# Side-chain swaps in a nanobody designed against a Bacteroidales nucleotidyltransferase

The target was a nucleotidyltransferase from Bacteroidales: MSERDSIIQHLIEALPAFPIKKAWLFGSYAEGTATKDSDVDLLVTYDNEENISLFTIGGIISNLSDIIGKAVDIVEEDCLLPFARKSVDATKILIYERST

The starting binder was a 125-residue nanobody: DVQLVESGGGLVQPGGSLRLSCAASGRTFGLDQMGWFRQAPGKAREFVVAIDKDGETLDAVSLEGRFTISRDNAKNTVYLQINSLRPEDTAVYYCASEDEEIVNTRGRRRPSSYWGQGTLVTVSS

Computed backbone of the complex, before any changes:
């Protein structure tokens, strides 16, 4: 199992415990350019955005980083900067979507 | 328009305890969550603990309850009690706060967040 496949599997198992509706892998792990020192970049939407604070986000980052053993960054889909959107949309990989 | 001032940092020995304070001033009505992050040298800032205006708390799992937050709403002040201090707790501790969330017809608007300048905690080995 590749490192990327292992990271994705751990994320799929961990993400249901958090208030995340959808998650995509993006950045170097999605593009195939990651090194051992690369962060794991997640693009997300939340189940209920009115209950999401910087502290909630901080808690998610801390827990995911501990679980997968790598630094995790989270970017909300609505907050993705325009200059990055084309590249991210072209390479992002949907890894989790909560059933409704 | 909100200023957060941390105090109480310093040098402590391993196994010791320390109490940090964060006083909010300026426009303090409408603040909801207050809490603490920390940043060790050469590391990313990490979440420690938070408390909302109703007293509900959220902790970082890796800290295993050694960090206790409390809040005095009358003084707009939060406290961080740090017990069983370890050398890896050495960091600059930042107080942070958010306004109450505002919802509009197009969905949730992100609340404003505020940060203090930080207070250094050093745990000698």

The site centred on the target's helical residues Leu54 and Phe55. Binder residues Gln33, Phe37, Phe47, Ala50, Leu58 and Ala96 gathered around Phe55, while the binder's Glu98 hydrogen-bonded to the backbone of Leu54.

All structures and binding effects described here were computed, not measured. Numbering is sequential along each chain. Every swap was made in the binder, on the best design so far, called the incumbent.

## 1. Leu58Val, Val103Ile and Arg108Tyr

With Leu58Val, Val103Ile and Arg108Tyr, predicted affinity fell, and the starting design remained the incumbent. Leu58 in CDR2 had rested against target Phe55, while in CDR3 Val103 had grazed target Glu50 and Arg108 had met target Glu49. The variant could not be placed reliably, and no single swap could be blamed.

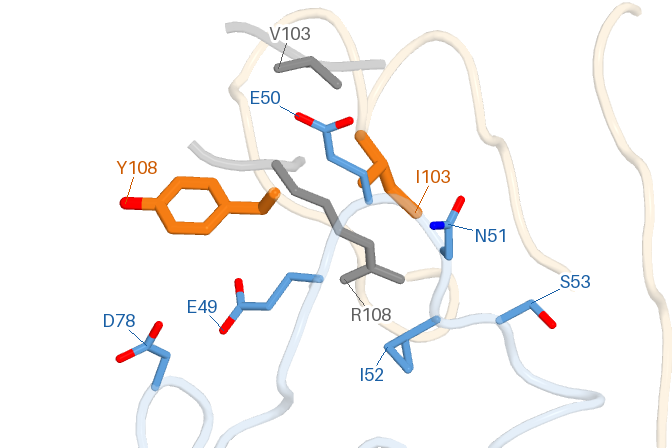
Arg108Tyr and Val103Ile, with old side chains in gray, new ones in orange, and target residues including Glu49, Glu50 and Asp78 in blue. These views use one predicted model apiece and draw its polar contacts as dashes; only those that persist from model to model count as bonds in the text.

## 2. Ala50Val and Arg110His

The pair Ala50Val and Arg110His was predicted to be deleterious and was dropped. Ala50 in CDR2 had touched target Phe55, and Arg110 in CDR3 had formed a salt bridge with target Glu76. No dependable pose emerged. A mostly uncharged histidine would probably weaken that bridge, although its effect was not isolated.

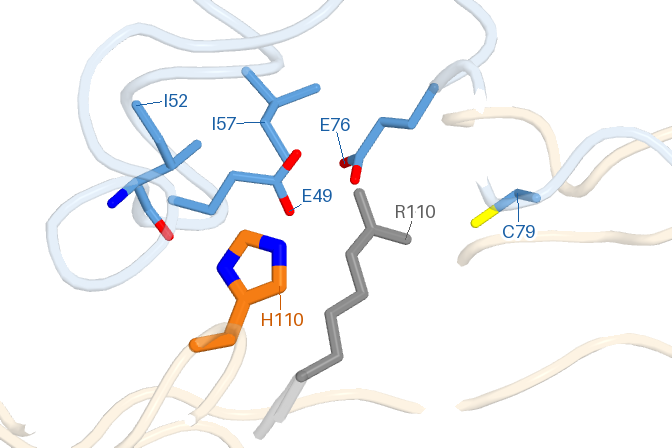
Arg110His, shown with target Glu49, Glu76 and Cys79.

## 3. Gly30Ser, Gln33His and Ala50Thr

Together, Gly30Ser, Gln33His and Ala50Thr raised predicted affinity, giving a new incumbent. In CDR1, position 30 made no lasting contact before or after. Gln33 had hydrogen-bonded to target Ser53 and touched Phe55, whereas His33 lay against target Asn51 and Ser53. Thr50 kept alanine's contact with Phe55.

The pose also shifted. Binder Leu58 gained target Phe18, Gly59 and Ile60, a nonpolar patch well suited to leucine, while binder Phe37 left target Leu54 and binder Phe47 left target Phe55 and Gly58. This new seating may explain the gain, which belonged to the swaps as a group.

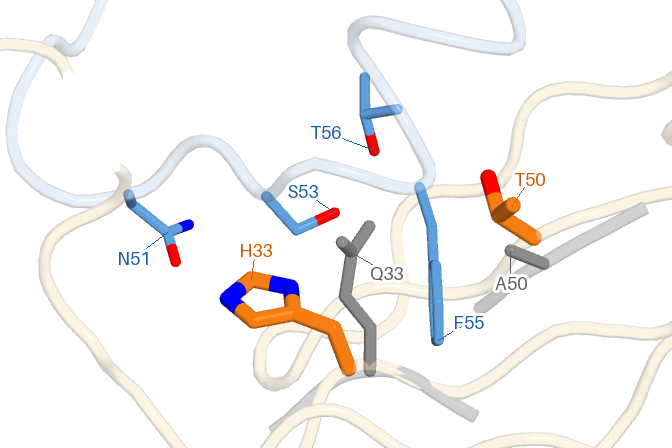
Gln33His and Ala50Thr near target Asn51, Ser53 and Phe55, with the old binder laid onto the new pose.

## 4. Arg106His

Arg106His was predicted to be neutral and was not kept. This CDR3 arginine had only brushed target Glu49 and Asp78, and histidine made no persistent contact. The charge apparently contributed little, despite those acidic neighbours.

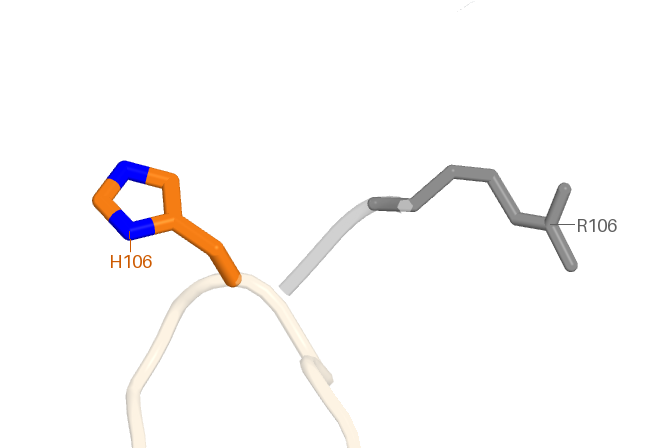
Arg106His, with the old binder laid onto the new pose and no target residue close enough to draw.

## 5. Gly35Phe and Pro111Trp

After Gly35Phe and Pro111Trp, predicted affinity fell steeply, and the incumbent stood. Gly35 in CDR1 had been just within reach of target Phe55, and Pro111 in CDR3 had leaned on target Leu54. The variant had no reliable pose. Aromatic rings suit nonpolar surfaces only where there is room, and one or both probably crowded the interface.

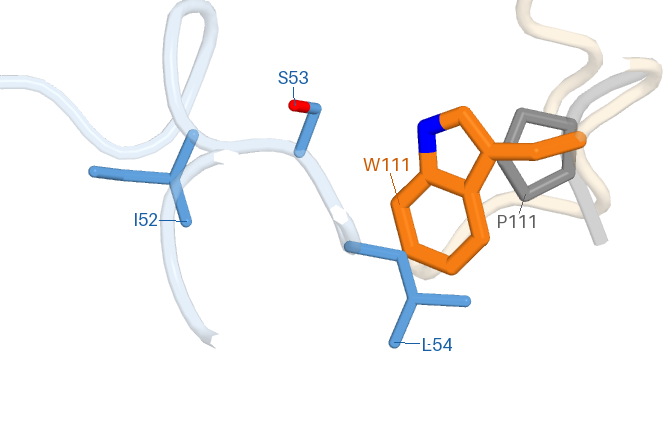
Pro111Trp beside target Ile52, Ser53 and Leu54.

## 6. Asp52Ser

Asp52Ser was predicted to be beneficial and was carried forward. The CDR2 aspartate had scarcely reached target Asn51, whereas serine sat against it and formed a hydrogen bond. Nearby, binder Lys53 gained contact with target Glu50, and binder Asp54 with Asn51.

A small, neutral hydroxyl plausibly let the binder's loop settle closer to the target's. That benefit seemed to outweigh two costs: Asp54 approached the like-charged Glu50, and binder Glu98 lost a hydrogen bond to the backbone of target Phe55.

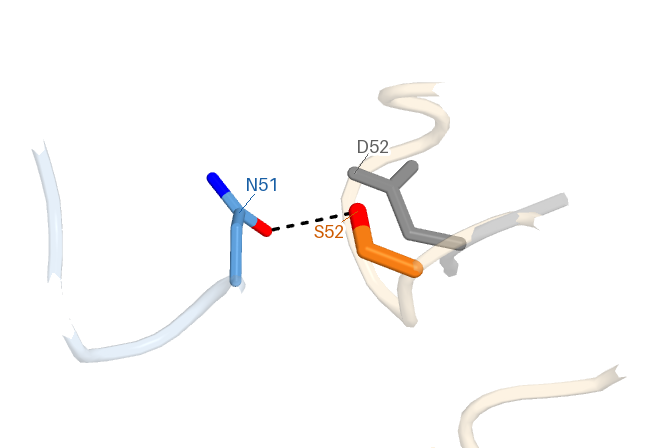
Asp52Ser beside target Asn51.

## 7. Arg108Gly

Arg108Gly left predicted affinity about level, so the incumbent stayed. Arginine had by now only a marginal contact with target Cys79, and glycine had no steady one. There was presumably little to lose.

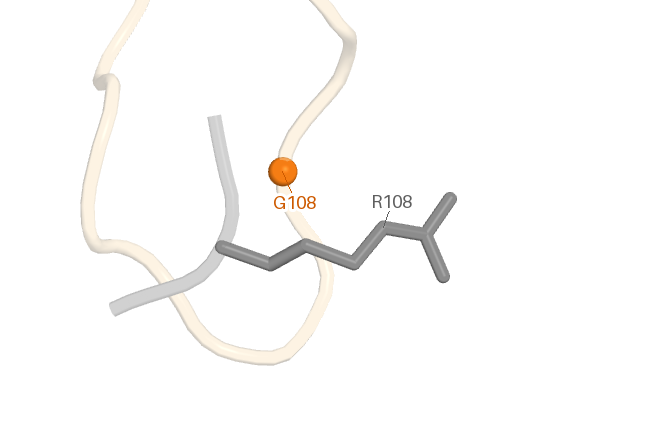
Arg108Gly, with the old binder superposed on the new pose and no target residue within drawing range.

## 8. His33Val and Ser97Asp

Combining His33Val with Ser97Asp was predicted to be strongly deleterious, and neither was retained. Valine kept histidine's contact with target Ser53 but exchanged Asn51 for Phe55. Position 97 in CDR3 skimmed target Phe55 both before and after.

Binder Ser52 lost its hydrogen bond to target Asn51, and binder Glu56 lost contact with the same residue. Gains elsewhere, including a hydrogen bond from binder Asp54 to Asn51 and a salt bridge from binder Arg108 to target Glu76, did not compensate. Either the rearrangement around Asn51 or a carboxylate near the nonpolar centre could have been responsible.

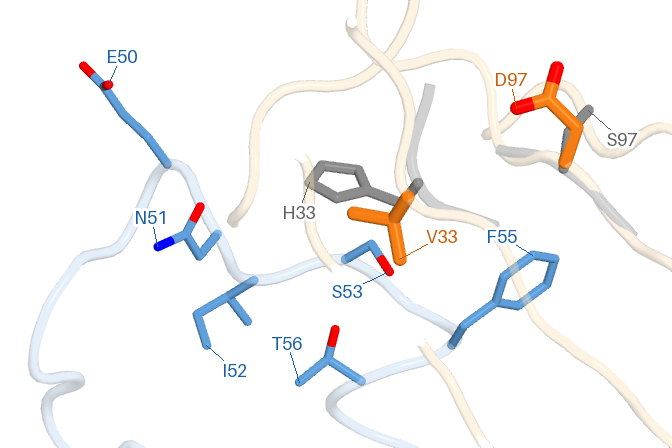
His33Val and Ser97Asp, shown with target Asn51, Ser53 and Phe55.

## 9. Arg106Gly

The swap Arg106Gly was predicted to be neutral and was set aside. Neither residue held a contact with the target, consistent with step 4 in suggesting that this arginine was dispensable.

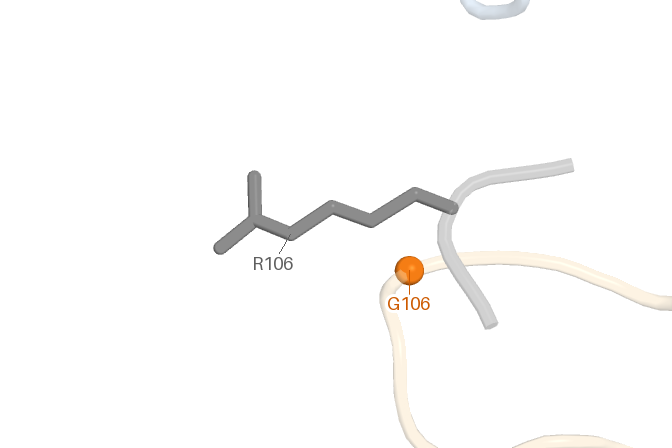
Arg106Gly, with no target residue near enough to show.

## 10. Glu98Lys

Glu98Lys caused a large fall in predicted affinity and was rejected. The CDR3 glutamate had lain along target Ser53, Leu54 and Phe55, hydrogen-bonding to the Leu54 backbone. Lysine instead formed a salt bridge with target Asp66 in a shifted pose. A carboxylate can accept a hydrogen bond from a backbone amide and lysine's amine cannot, so the swap probably removed an anchor.

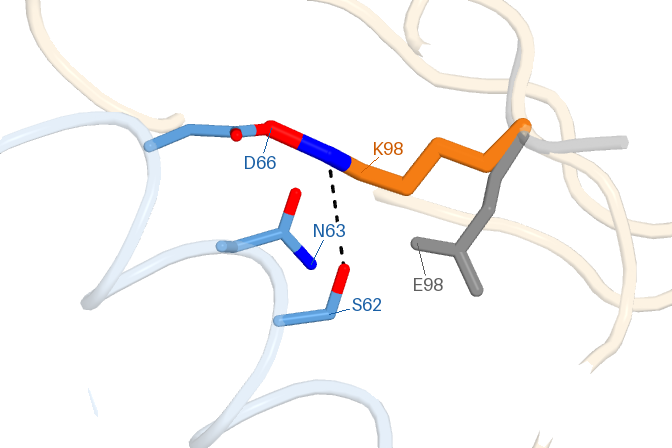
Glu98Lys near target Ser62, Asn63 and Asp66, with the old binder laid onto the new pose.

## 11. Leu58Asn and Glu98Leu

With Leu58Asn and Glu98Leu, predicted affinity fell sharply, leaving the incumbent in place. No trustworthy pose was found. Asparagine put a polar group where Leu58 had met target Phe18, Gly59 and Ile60, while leucine could not reproduce Glu98's hydrogen bond to target Leu54. Either mismatch might have sufficed.

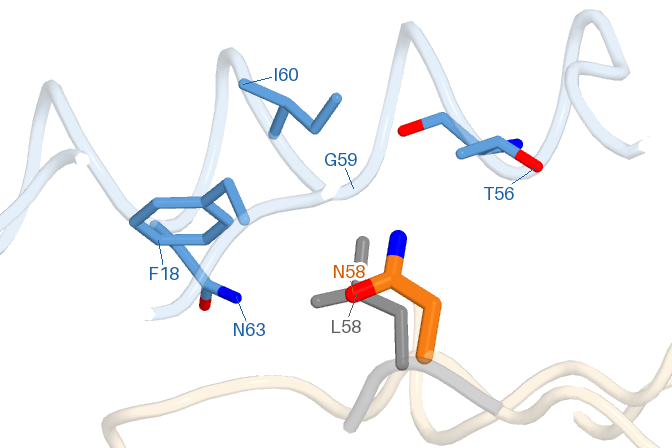
Leu58Asn near target Phe18, Gly59 and Ile60, with the variant laid onto the earlier pose.

## 12. Gly35Met, Ser97Arg and Pro111Trp

The set Gly35Met, Ser97Arg and Pro111Trp was predicted to be highly deleterious and was discarded. Gly35 and Ser97 had lightly touched target Phe55, and Pro111 had rested on target Leu54. The variant's placement was uncertain. As in step 5, a larger residue 35 accompanied Trp111, suggesting crowding without locating it.

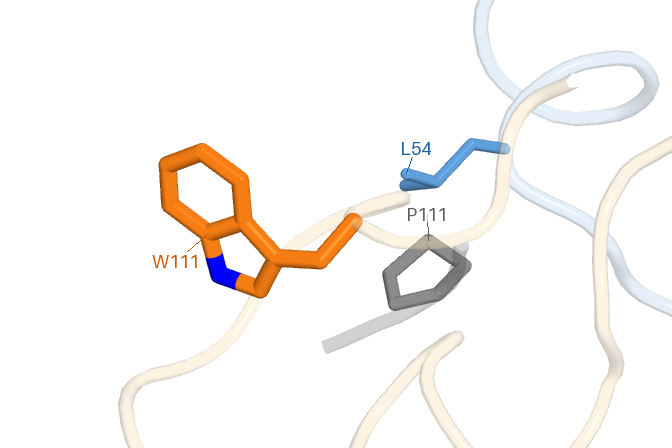
Pro111Trp beside target Leu54, with the variant laid onto the earlier pose.

## 13. His33Glu

His33Glu alone lowered predicted affinity greatly and was not adopted. Histidine had fitted against target Asn51 and Ser53, but the variant yielded no credible pose. Losing the ring, or bringing negative charge toward target Glu50, may have been the cause.

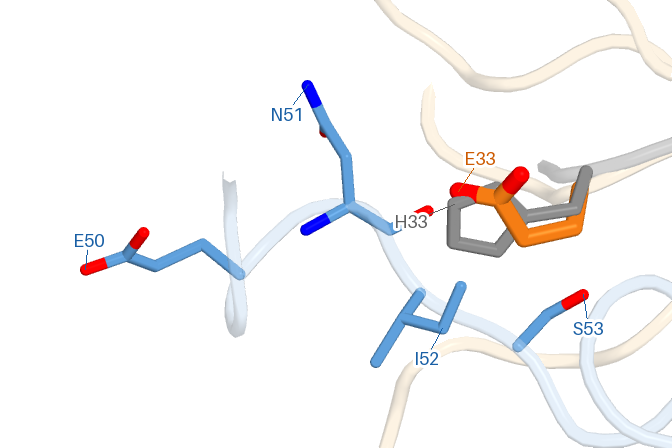
His33Glu beside target Glu50, Asn51, Ile52 and Ser53.

## 14. Leu58Trp

Leu58Trp was predicted to be severely deleterious, and leucine stayed. The variant could not be modelled on the target with confidence. Since tryptophan is also hydrophobic, the patch at target Phe18, Gly59 and Ile60 appeared to select for size and shape as well.

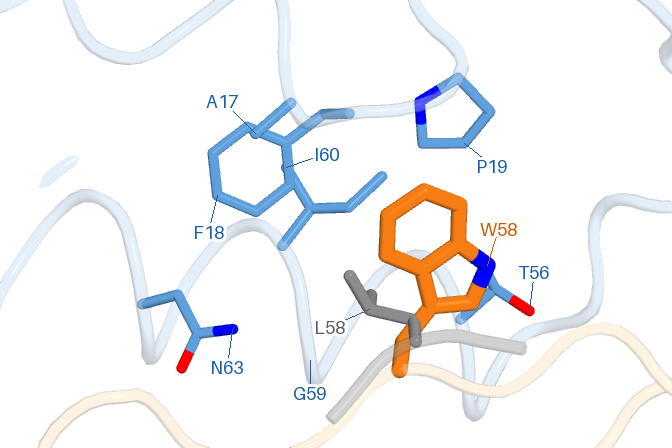
Leu58Trp, shown with target Phe18, Thr56, Gly59 and Ile60.

## 15. Gly35Asp and Leu58Asp

Under Gly35Asp and Leu58Asp, predicted affinity fell far below that of the incumbent, which was retained. No reliable pose was obtained. In the earlier pose, the carboxylates would have faced target Phe55 and the patch around Phe18, probably shedding water without finding charged partners.

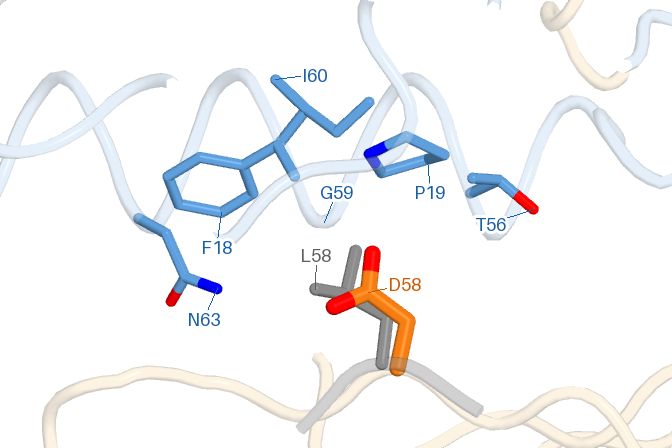
Leu58Asp near target Phe18, Gly59 and Ile60, with the variant superposed on the earlier pose.

## 16. Ser97Arg and Pro111Lys

With Ser97Arg and Pro111Lys, predicted affinity rose, and both entered the incumbent. Arg97 still only grazed target Phe55, Lys111 kept proline's contact with target Leu54, and binder Ser113 newly reached Phe55. Lysine's flexible methylene chain may have covered Leu54 without tryptophan's bulk, but neither swap was tested alone. The result also suggested that Arg97 was not by itself the problem in step 12.

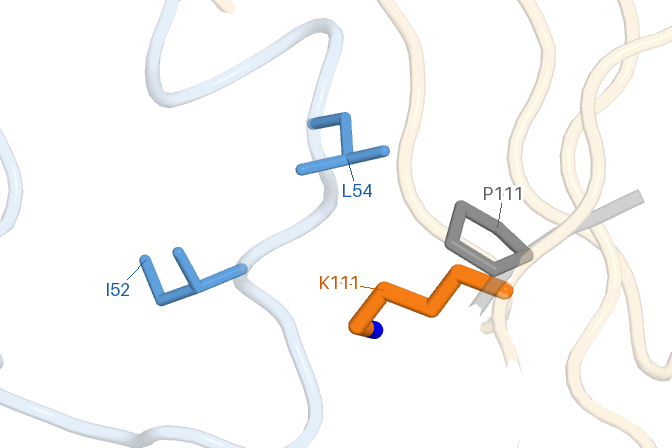
Pro111Lys beside target Ile52 and Leu54.

## 17. Arg106Tyr

Arg106Tyr was predicted to be deleterious and was left out. Neither side chain engaged the target steadily, so the contacts did not explain why tyrosine differed from histidine and glycine.

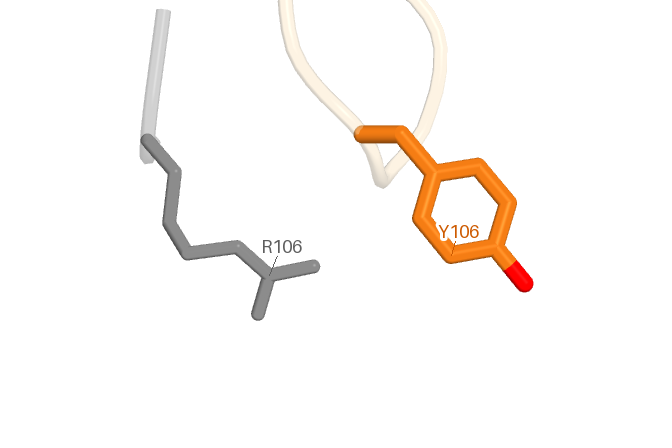
Arg106Tyr, with the old binder laid onto the new pose and no target residue close enough to appear.

## The final design and what the target favors

The best design came from step 16 and carried Gly30Ser, Gln33His, Ala50Thr, Asp52Ser, Ser97Arg and Pro111Lys. Its interface was modelled with confidence, and its predicted affinity was far above that of the start.

Its sequence was: DVQLVESGGGLVQPGGSLRLSCAASGRTFSLDHMGWFRQAPGKAREFVVTISKDGETLDAVSLEGRFTISRDNAKNTVYLQINSLRPEDTAVYYCAREDEEIVNTRGRRRKSSYWGQGTLVTVSS

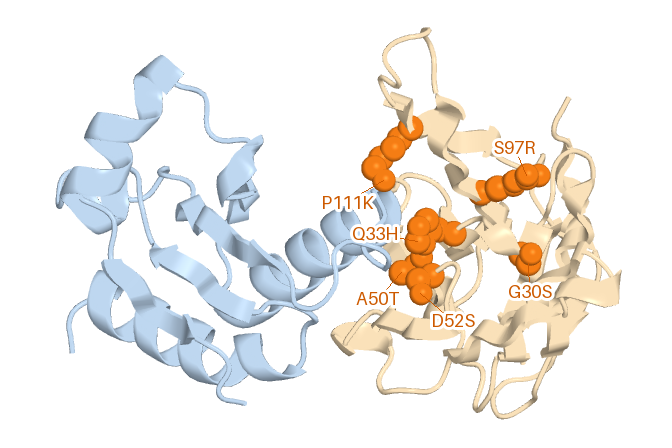
The whole final complex, with the target pale blue, the binder pale orange and side chains that differ from the start as orange spheres.

At the centre of the site, the predictions favored a close fit around target Leu54 and Phe55, supplied by binder Phe37, Thr50, Ala96, Lys111 and Ser113, with Glu98 accepting a backbone hydrogen bond. On one flank, they favored histidine at binder position 33 and a small hydroxyl at 52, facing target Asn51. On the other, they favored a medium-sized aliphatic residue, Leu58, against target Phe18, Thr56, Gly59 and Ile60. Binder Asp59 and Val61 added backbone hydrogen bonds with target Asn63 but were never varied.

The predictions argued against reversing the charge at binder position 98, placing glutamate at 33, or placing tryptophan at 58. Smaller or polar residues at 58, any enlargement tried at Gly35, Asp97 and Trp111 were also disfavored, though only in combination with other swaps. The peripheral positions 106 and 108 offered no predicted gain.